Student: The target is the regulatory protein RecX from Gammaproteobacteria, possibly just one domain of it: MSSPSIHASPPADSDADDSAERYQRAYASALRLLARREHSVLELRHKLTARSVDAALIERVLVELLDSNLLSDARFTEVYVRGRFERGYGPARIRAELRERGIGDELVQPALEALADDWIASAVRQHSKRFGGGCPDDYRERARQMRFLQQRGFSGEQIRAVLATAGDR

The starting binder is a nanobody, numbered sequentially along its chain: QVQLQESGGGLVQAGGSLRLSCAASGTIDKINLMGWYRQAPGKERELVAGITSKGTTIYADSVKSRFTISRDNAKNTVYLQMNSLKPEDTAVYYCAAIVPRSPLIFYWGQGTQVTVSS

Predicted starting complex, target first:
């Protein structure tokens, strides 16, 4: 075969149109997700990847969303912490869940500290809801109640505070 | 509170044009994105076009090159010029405004009917 044809004409605009078209579809997909709820950057990247969006386009979409403040890890973290707190989860579990979603301690720690005065009260509410406020009678019952509060994500200090006041409720 | 007022809908023959307007009022200083969604009977509401406060525009594939979104920042009004209308463009068109608060707040207009007859 002789050499392939060599011509330096400008590329056809169809490649540029395809790229702009793919970008606009990716951006629209991201907006639909954000219209339902806040997302972390990592969450949104994963969902767009699952929709077969090219990695370079994903990053361009994320940059534009961050620039326009339509995407914000700080805002996501505030909403996430408050929602999980209201559902009775403790700080250790919330921190782990946020780490899975790509949120670092620089955002997590202040959000948890904003509720510093509320964690024990939340743990008391969860304990009362599950156990009726009853004081554990023996080591096995104490361990059972501790395991429940640990699974909700409360710290050892918070758990001990809850169990120390159980008979007073 | 943001209020959105759409206008410009109606009945038009295929190939015709319409221009939709949406004026935002109220506490509008934080609106980051304005745009248009549409919902045909039995279908989910879909993004048609949007424009950010920085002027970046997006369009659904089905309307690309036929529709043009623009914004008058002084009036907090967005316009959707719809050319070469097709029967499949028939839908209720909703103006939307997005305010990046905790959480994101979406404000919606009441909707304006666009009907494209063959």

How does it sit on the target?

Tutor: It has no reliably predicted position. All structures and outcomes here come from computation, not experiment. Each round changes the best binder so far, the parent.

Student: The first round changes Asn32 to Asp in CDR1, and Ser102 to Tyr and Leu104 to Gly in CDR3. None has known contacts. Is this variant a stronger binder?

Tutor: No, it is predicted to be weaker, so the parent stays. It also lacks a dependable pose, leaving no contacts to explain why.

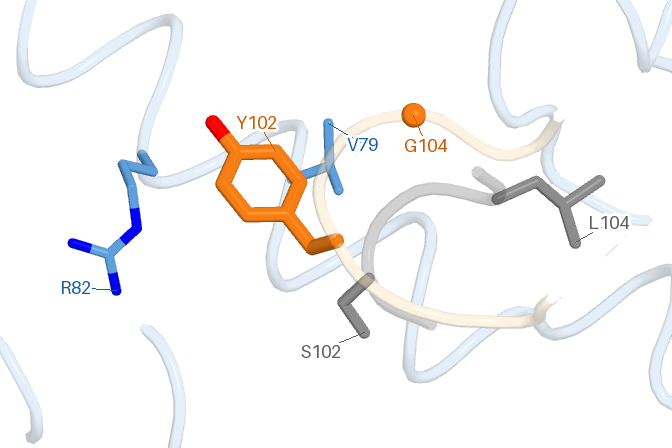
Leu104 to Gly and Ser102 to Tyr near target Val79 and Arg82, with the old binder laid onto the new pose, old side chains gray, new ones orange and target residues blue. These views use one predicted model apiece and draw its polar contacts as dashes; a bond that most other predictions lack is treated as absent in the text.

Student: With Pro100 to Ala and Pro103 to Ser, in the still unplaced CDR3, would it hold on more firmly?

Tutor: Yes, far more firmly in the prediction, and this becomes the parent. A pose emerges, with Ala100 grazing target Asn69 and Arg75, and Ser103 grazing target Glu38, Arg75 and Val79. Such light contacts suggest the gain comes from freeing the backbone, which proline restricts.

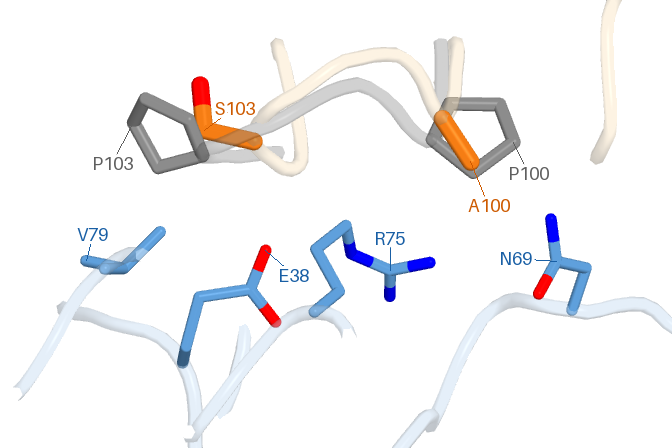
Pro103 to Ser and Pro100 to Ala, with target Glu38, Asn69, Arg75 and Val79.

Student: Next come Arg101 to Glu, Ser102 to Gly and Ile105 to Thr. Arg101 brushes target Arg75, Ser102 brushes target Arg75 and Val79, and Ile105 has no lasting contact. Do these weaken binding?

Tutor: No, predicted binding is stronger, and all three carry forward. Glu101 and Thr105 make no steady contact and Gly102 still only brushes the same residues, but binder Leu104 now packs against target Leu34. Removing a positive charge near target Arg75, or loosening the loop, may help.

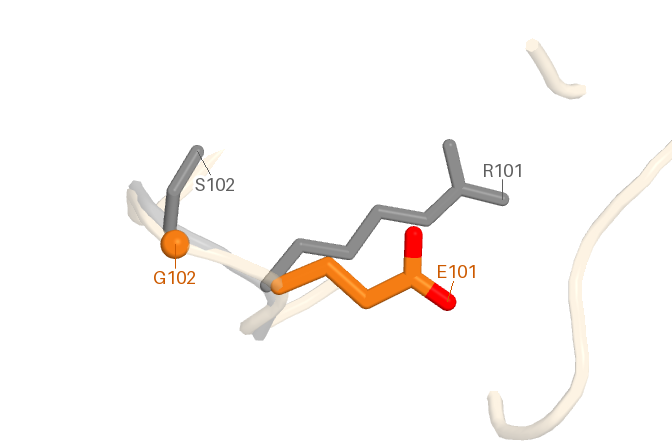
Ser102 to Gly and Arg101 to Glu, with no target residue close enough to draw.

Student: In CDR2, Thr56 rests on target Glu64, and Ile58 on target Gln24 and Tyr27. Would Thr56 to Asp with Ile58 to Thr bind better or worse?

Tutor: Better, by prediction, making this the parent. Thr58 keeps target Tyr27, which binder Leu47 now also packs against. Yet Asp56 lies near the like charges of target Glu64 and Asp67, and binder Asp61 loses its salt bridge to target Arg25, so the contacts don't readily explain the gain.

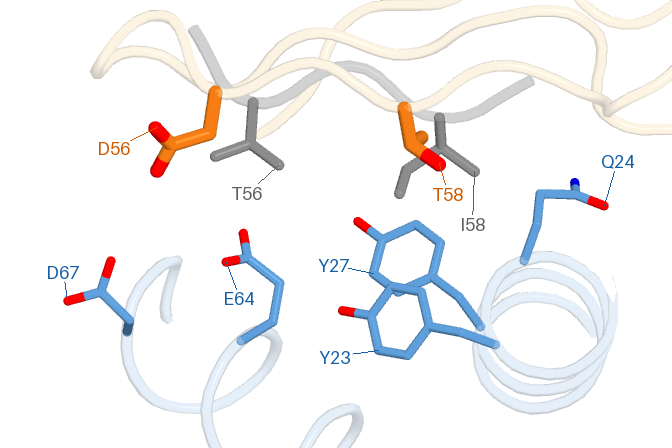
Ile58 to Thr and Thr56 to Asp, with target Tyr23, Gln24, Tyr27, Glu64 and Asp67.

Student: Now Ala100 to Tyr, Ser103 to Asp and Phe106 to Trp. Ala100 sits against target Asn69, Ser103 keeps its light contacts, and Phe106 packs on target Leu34 and Ala35. Is this a stronger binder?

Tutor: No, it is predicted to be far weaker and is dropped. No reliable pose remains. The larger side chains at 100 and 106 may not fit, though the three changes can't be separated.

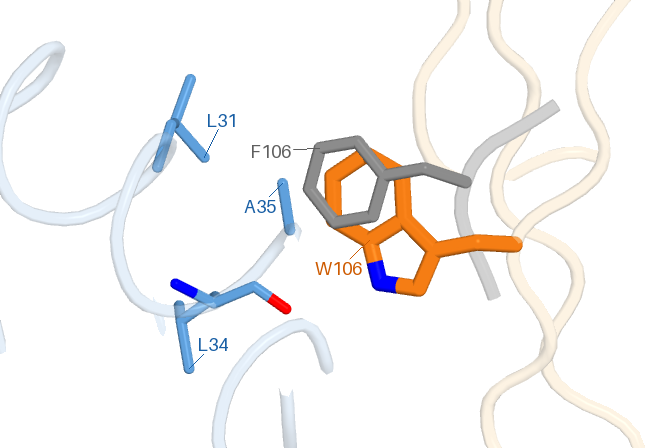
Phe106 to Trp, with target Leu31, Leu34 and Ala35.

Student: In CDR2, Lys54 forms a salt bridge with target Asp67, and Thr58 leans on target Tyr27. With Lys54 to His and Thr58 to Ser, would the hold be firmer?

Tutor: No, the predicted hold is much looser, so the parent stands. The pose shifts, His54 hardly reaches target Asp67, and Ser58 only skims target Gln24 and Tyr27. Histidine is shorter and mostly uncharged, and serine lacks threonine's methyl group, so either loss could matter.

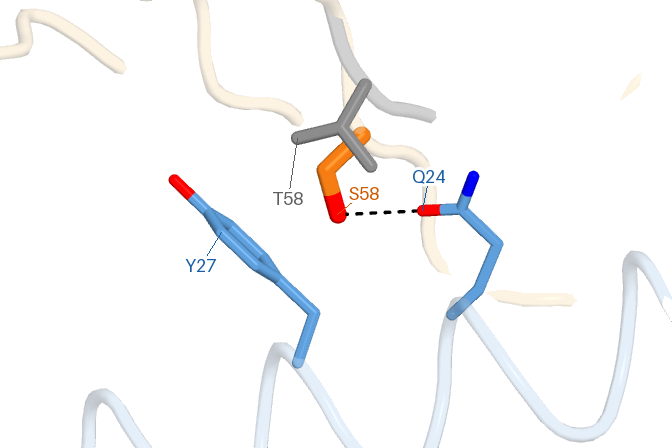
Thr58 to Ser, with target Gln24 and Tyr27.

Student: Leu33 in CDR1 packs on target Leu70, while Gly102 grazes target Arg75 and Val79. Do Leu33 to Phe and Gly102 to Asp weaken binding?

Tutor: No, predicted binding is about unchanged, and the parent is kept. Phe33 reaches target Tyr27 and Leu31 as well as Leu70, while Asp102 stays peripheral. Binder Asp56 gains packing on target Glu64, but binder Leu104 loses it on target Glu38, so gains and losses may cancel.

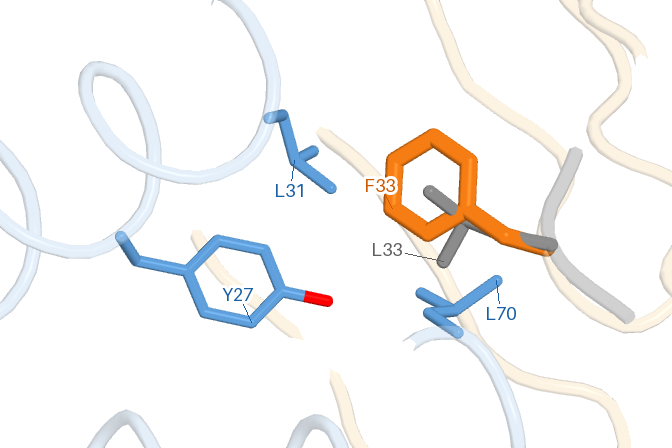
Leu33 to Phe, with target Tyr27, Leu31 and Leu70.

Student: Leu33 to Phe returns, with Ala100 to Tyr and Ser103 to Trp. The old residues meet target Leu70, Asn69 and, lightly, the Arg75 area, respectively. Better or worse?

Tutor: Far worse in the prediction, with no settled pose, and it is discarded. Since Phe33 is tolerated in the previous round, bulk at 100 or 103 is the likelier cause.

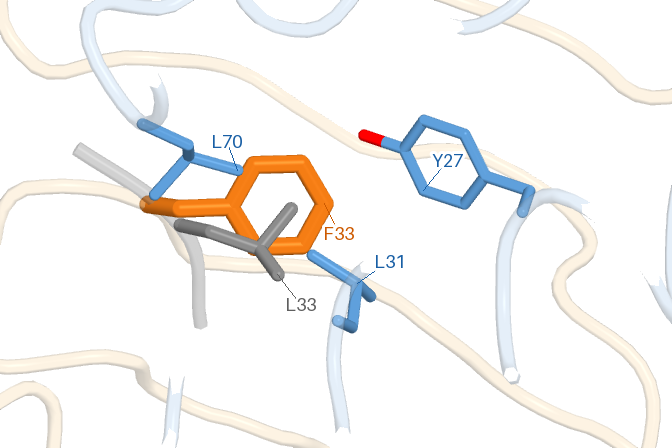
Leu33 to Phe, with target Tyr27, Leu31 and Leu70.

Student: Take Ser103 to Tyr and Phe106 to Val. Ser103 skims target Glu38, Arg75 and Val79, and Phe106 covers target Leu34 and Ala35. Is the variant stronger?

Tutor: No, far weaker as modelled, so the parent remains. The pose becomes uncertain. Valine may be too short to cover that nonpolar patch, or tyrosine may crowd the loop.

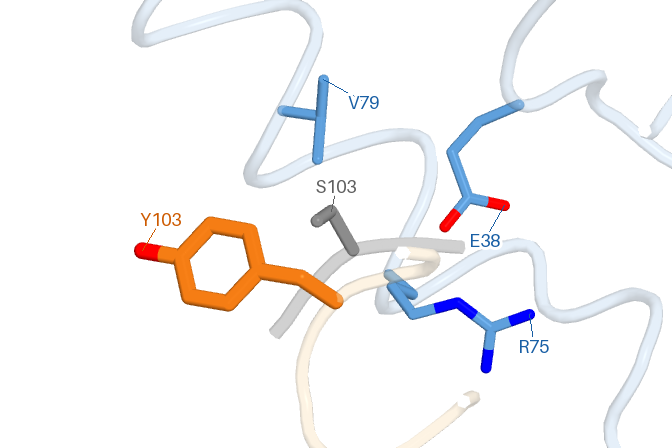
Ser103 to Tyr, with target Glu38, Arg75 and Val79.

Student: Around CDR2, Thr52 grazes target Glu64 and Ser68, Thr58 rests on target Tyr27, and Tyr59 brushes target Gln24. Would Thr52 to Glu, Thr58 to Ser and Tyr59 to Trp tighten the hold?

Tutor: No, it is predicted to loosen greatly, and none is kept. Trp59 packs on target Gln24 and Tyr27, and Glu52 on target Ser68, but Glu52 also brings negative charge near target Glu64, and Ser58 has no steady contact. Repulsion and lost packing at 58 plausibly outweigh the gains.

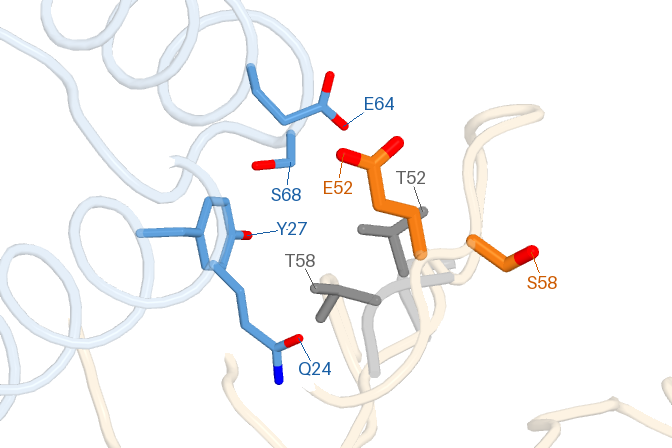
Thr52 to Glu and Thr58 to Ser, with target Gln24, Tyr27, Glu64 and Ser68.

Student: Ala100 to Pro, Gly102 to Ser and Ser103 to Pro restore starting residues. Ala100 packs on target Asn69, and the others lightly touch the Arg75 area. Is binding weaker?

Tutor: Yes, far weaker by prediction, so the parent stays. Pro100, Ser102 and Pro103 pack on target Asn69, Arg75 and Val79 respectively, and binder Asp61 regains its bridge to target Arg25, although binder Leu47 leaves target Tyr27. Added contacts don't rescue it, consistent with prolines holding the loop in a less suitable shape.

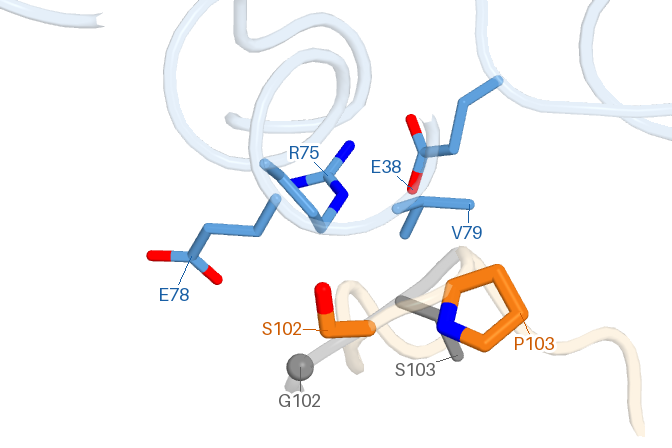
Gly102 to Ser and Ser103 to Pro, with target Glu38, Arg75, Glu78 and Val79.

Student: In CDR3, Ile98 packs on target Leu70. Leu104 nestles among target Leu34, Glu38, Leu70 and Arg75, with a backbone hydrogen bond to that Glu38. Would Ile98 to Gly with Leu104 to Phe bind better or worse?

Tutor: Much worse in the model, with no trustworthy pose, and it is set aside. Glycine removes a nonpolar side chain from target Leu70, a plausible cause, though Phe104 may contribute.

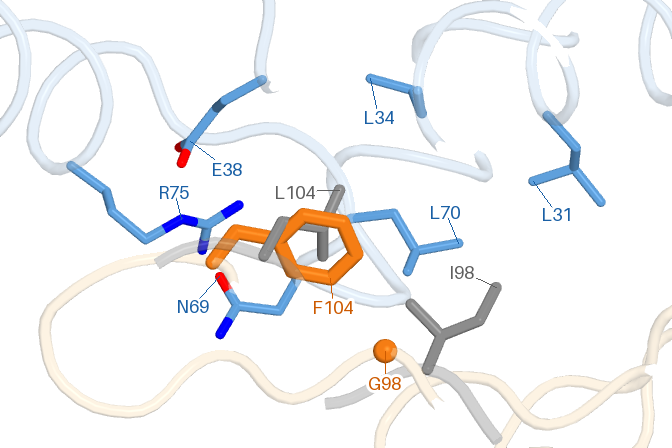
Leu104 to Phe and Ile98 to Gly, with target Leu31, Leu34, Glu38, Asn69, Leu70 and Arg75.

Student: What about Thr58 to Met, Tyr59 to Phe and Leu104 to Val? The old residues touch target Tyr27, Gln24 lightly, and the Leu34 patch, respectively. Is this stronger?

Tutor: No, it is predicted to be far weaker and cannot be placed reliably, so the parent holds. Valine may fall short of leucine's partners, or methionine may be too long at 58.

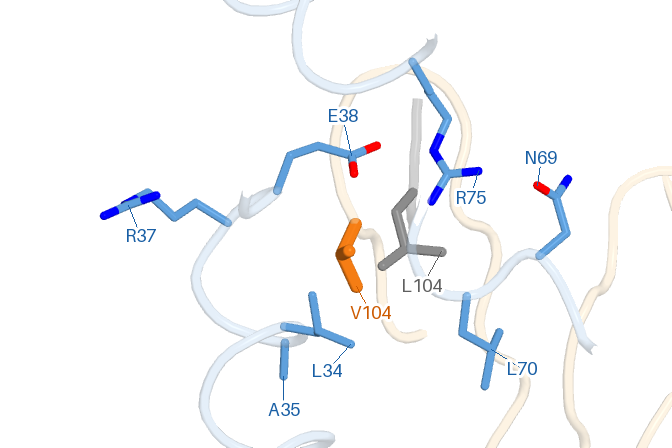
Leu104 to Val, laid onto the parent's pose, with target Leu34, Ala35, Arg37, Glu38, Asn69, Leu70 and Arg75.

Student: Now Thr58 to Leu, Tyr59 to Pro and Phe106 to Leu, where the parent meets target Tyr27, Gln24, and Leu34 with Ala35. Would it hold more firmly?

Tutor: No, far less firmly by prediction, and it is dropped. There is no clear pose. Proline could distort the strand at 59, and leucine at 106 lacks the broad face of a ring.

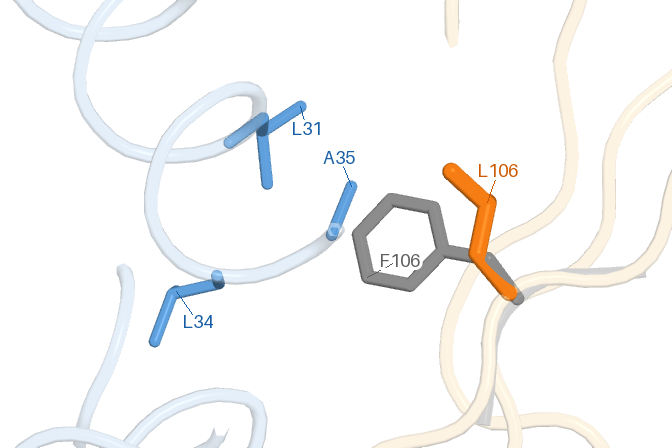
Phe106 to Leu, laid onto the parent's pose, with target Leu31, Leu34 and Ala35.

Student: Leu33 lies on target Leu70, Ala100 on target Asn69, and Gly102 near target Arg75 and Val79. Do Leu33 to Ala, Ala100 to Arg and Gly102 to Asn weaken binding?

Tutor: Yes, predicted binding falls sharply and the pose is lost, so nothing carries forward. Ala33 probably covers less of target Leu70, while Arg100 would put bulk and positive charge near target Arg75.

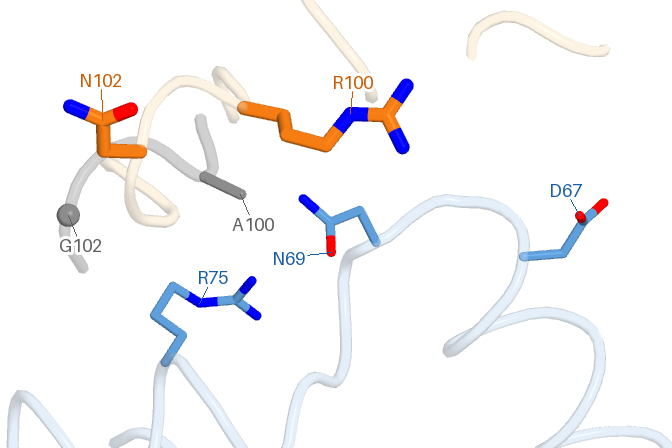
Ala100 to Arg and Gly102 to Asn, with target Asp67, Asn69 and Arg75.

Student: Would Ala100 to Leu, at target Asn69, with Phe106 to Tyr, at target Leu34 and Ala35, bind better or worse?

Tutor: Far worse as computed, without a dependable pose, and the parent stays. Leucine may crowd position 100, or tyrosine's hydroxyl may suit the nonpolar patch poorly.

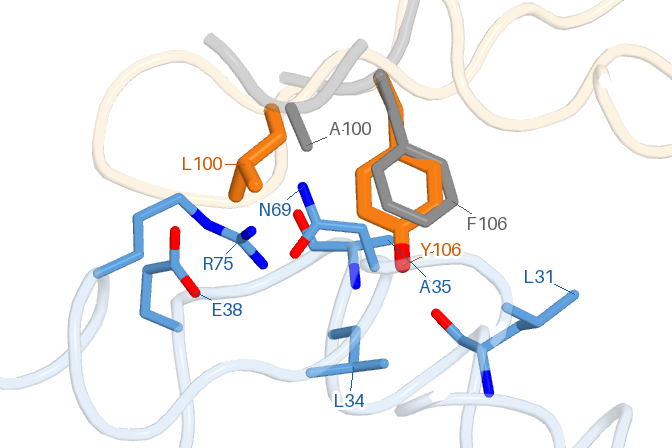
Phe106 to Tyr and Ala100 to Leu, laid onto the parent's pose, with target Leu31, Leu34, Ala35, Glu38, Asn69 and Arg75.

Student: Thr52 skims target Glu64 and Ser68, and Leu104 sits among target Leu34, Glu38, Leu70 and Arg75. Is the variant with Thr52 to Val and Leu104 to Tyr stronger?

Tutor: No, it is predicted to bind about as well, so the parent is kept. The pose shifts. Val52 packs on target Leu31, while Tyr104 hydrogen-bonds to the backbone of target Leu34 and packs on target Arg37, Glu38 and Arg75. Binder Leu33 leaves target Leu70, and binder Leu47 trades target Tyr27 and Ala28 for Arg32. Apparently one set of contacts replaces another.

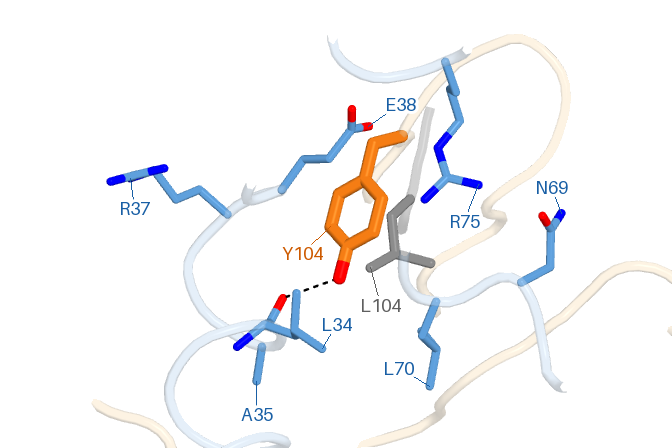
Leu104 to Tyr, with target Leu34, Ala35, Arg37, Glu38, Asn69, Leu70 and Arg75.

Student: Which design is best overall?

Tutor: The parent from round four, with a confident interface and far better predicted binding than the start: QVQLQESGGGLVQAGGSLRLSCAASGTIDKINLMGWYRQAPGKERELVAGITSKGDTTYADSVKSRFTISRDNAKNTVYLQMNSLKPEDTAVYYCAAIVAEGSLTFYWGQGTQVTVSS

It carries Thr56 to Asp, Ile58 to Thr, Pro100 to Ala, Arg101 to Glu, Ser102 to Gly, Pro103 to Ser and Ile105 to Thr.

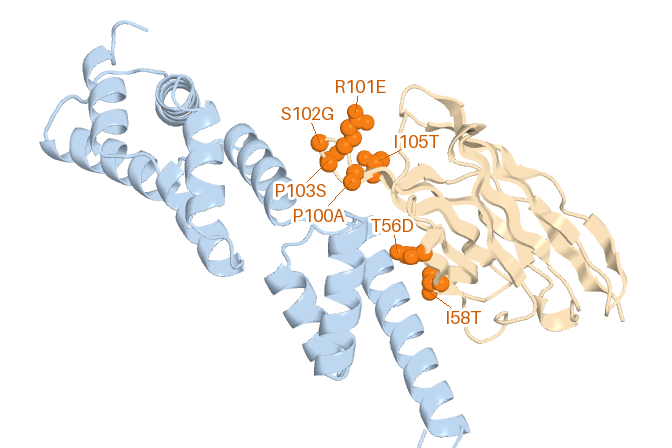
The final complex, with the target pale blue, the binder pale orange and side chains that differ from the start as orange spheres.

Student: So what does this target want from a binder?

Tutor: The predictions favor nonpolar side chains against its largely helical face: binder Leu33 and Ile98 on target Leu70, Leu104 between target Leu34 and Leu70, Phe106 on target Leu34 and Ala35, and framework Leu47 on target Tyr27 and Ala28. Phe33 and Tyr104 appear tolerable, without gain.

Around that core, they favor positive Lys54 facing target Asp67, Thr58 against target Tyr27, and Asn32 hydrogen-bonding to the backbone of target Ser68. CDR3 fares best with small residues at 100 and 103.

They disfavor proline or bulk at those two positions, replacing Phe106, shrinking the core side chains, serine at 58, and glutamate at 52, although Asp56 is accepted beside the same acidic patch. Since every round combines changes, each single preference remains an inference.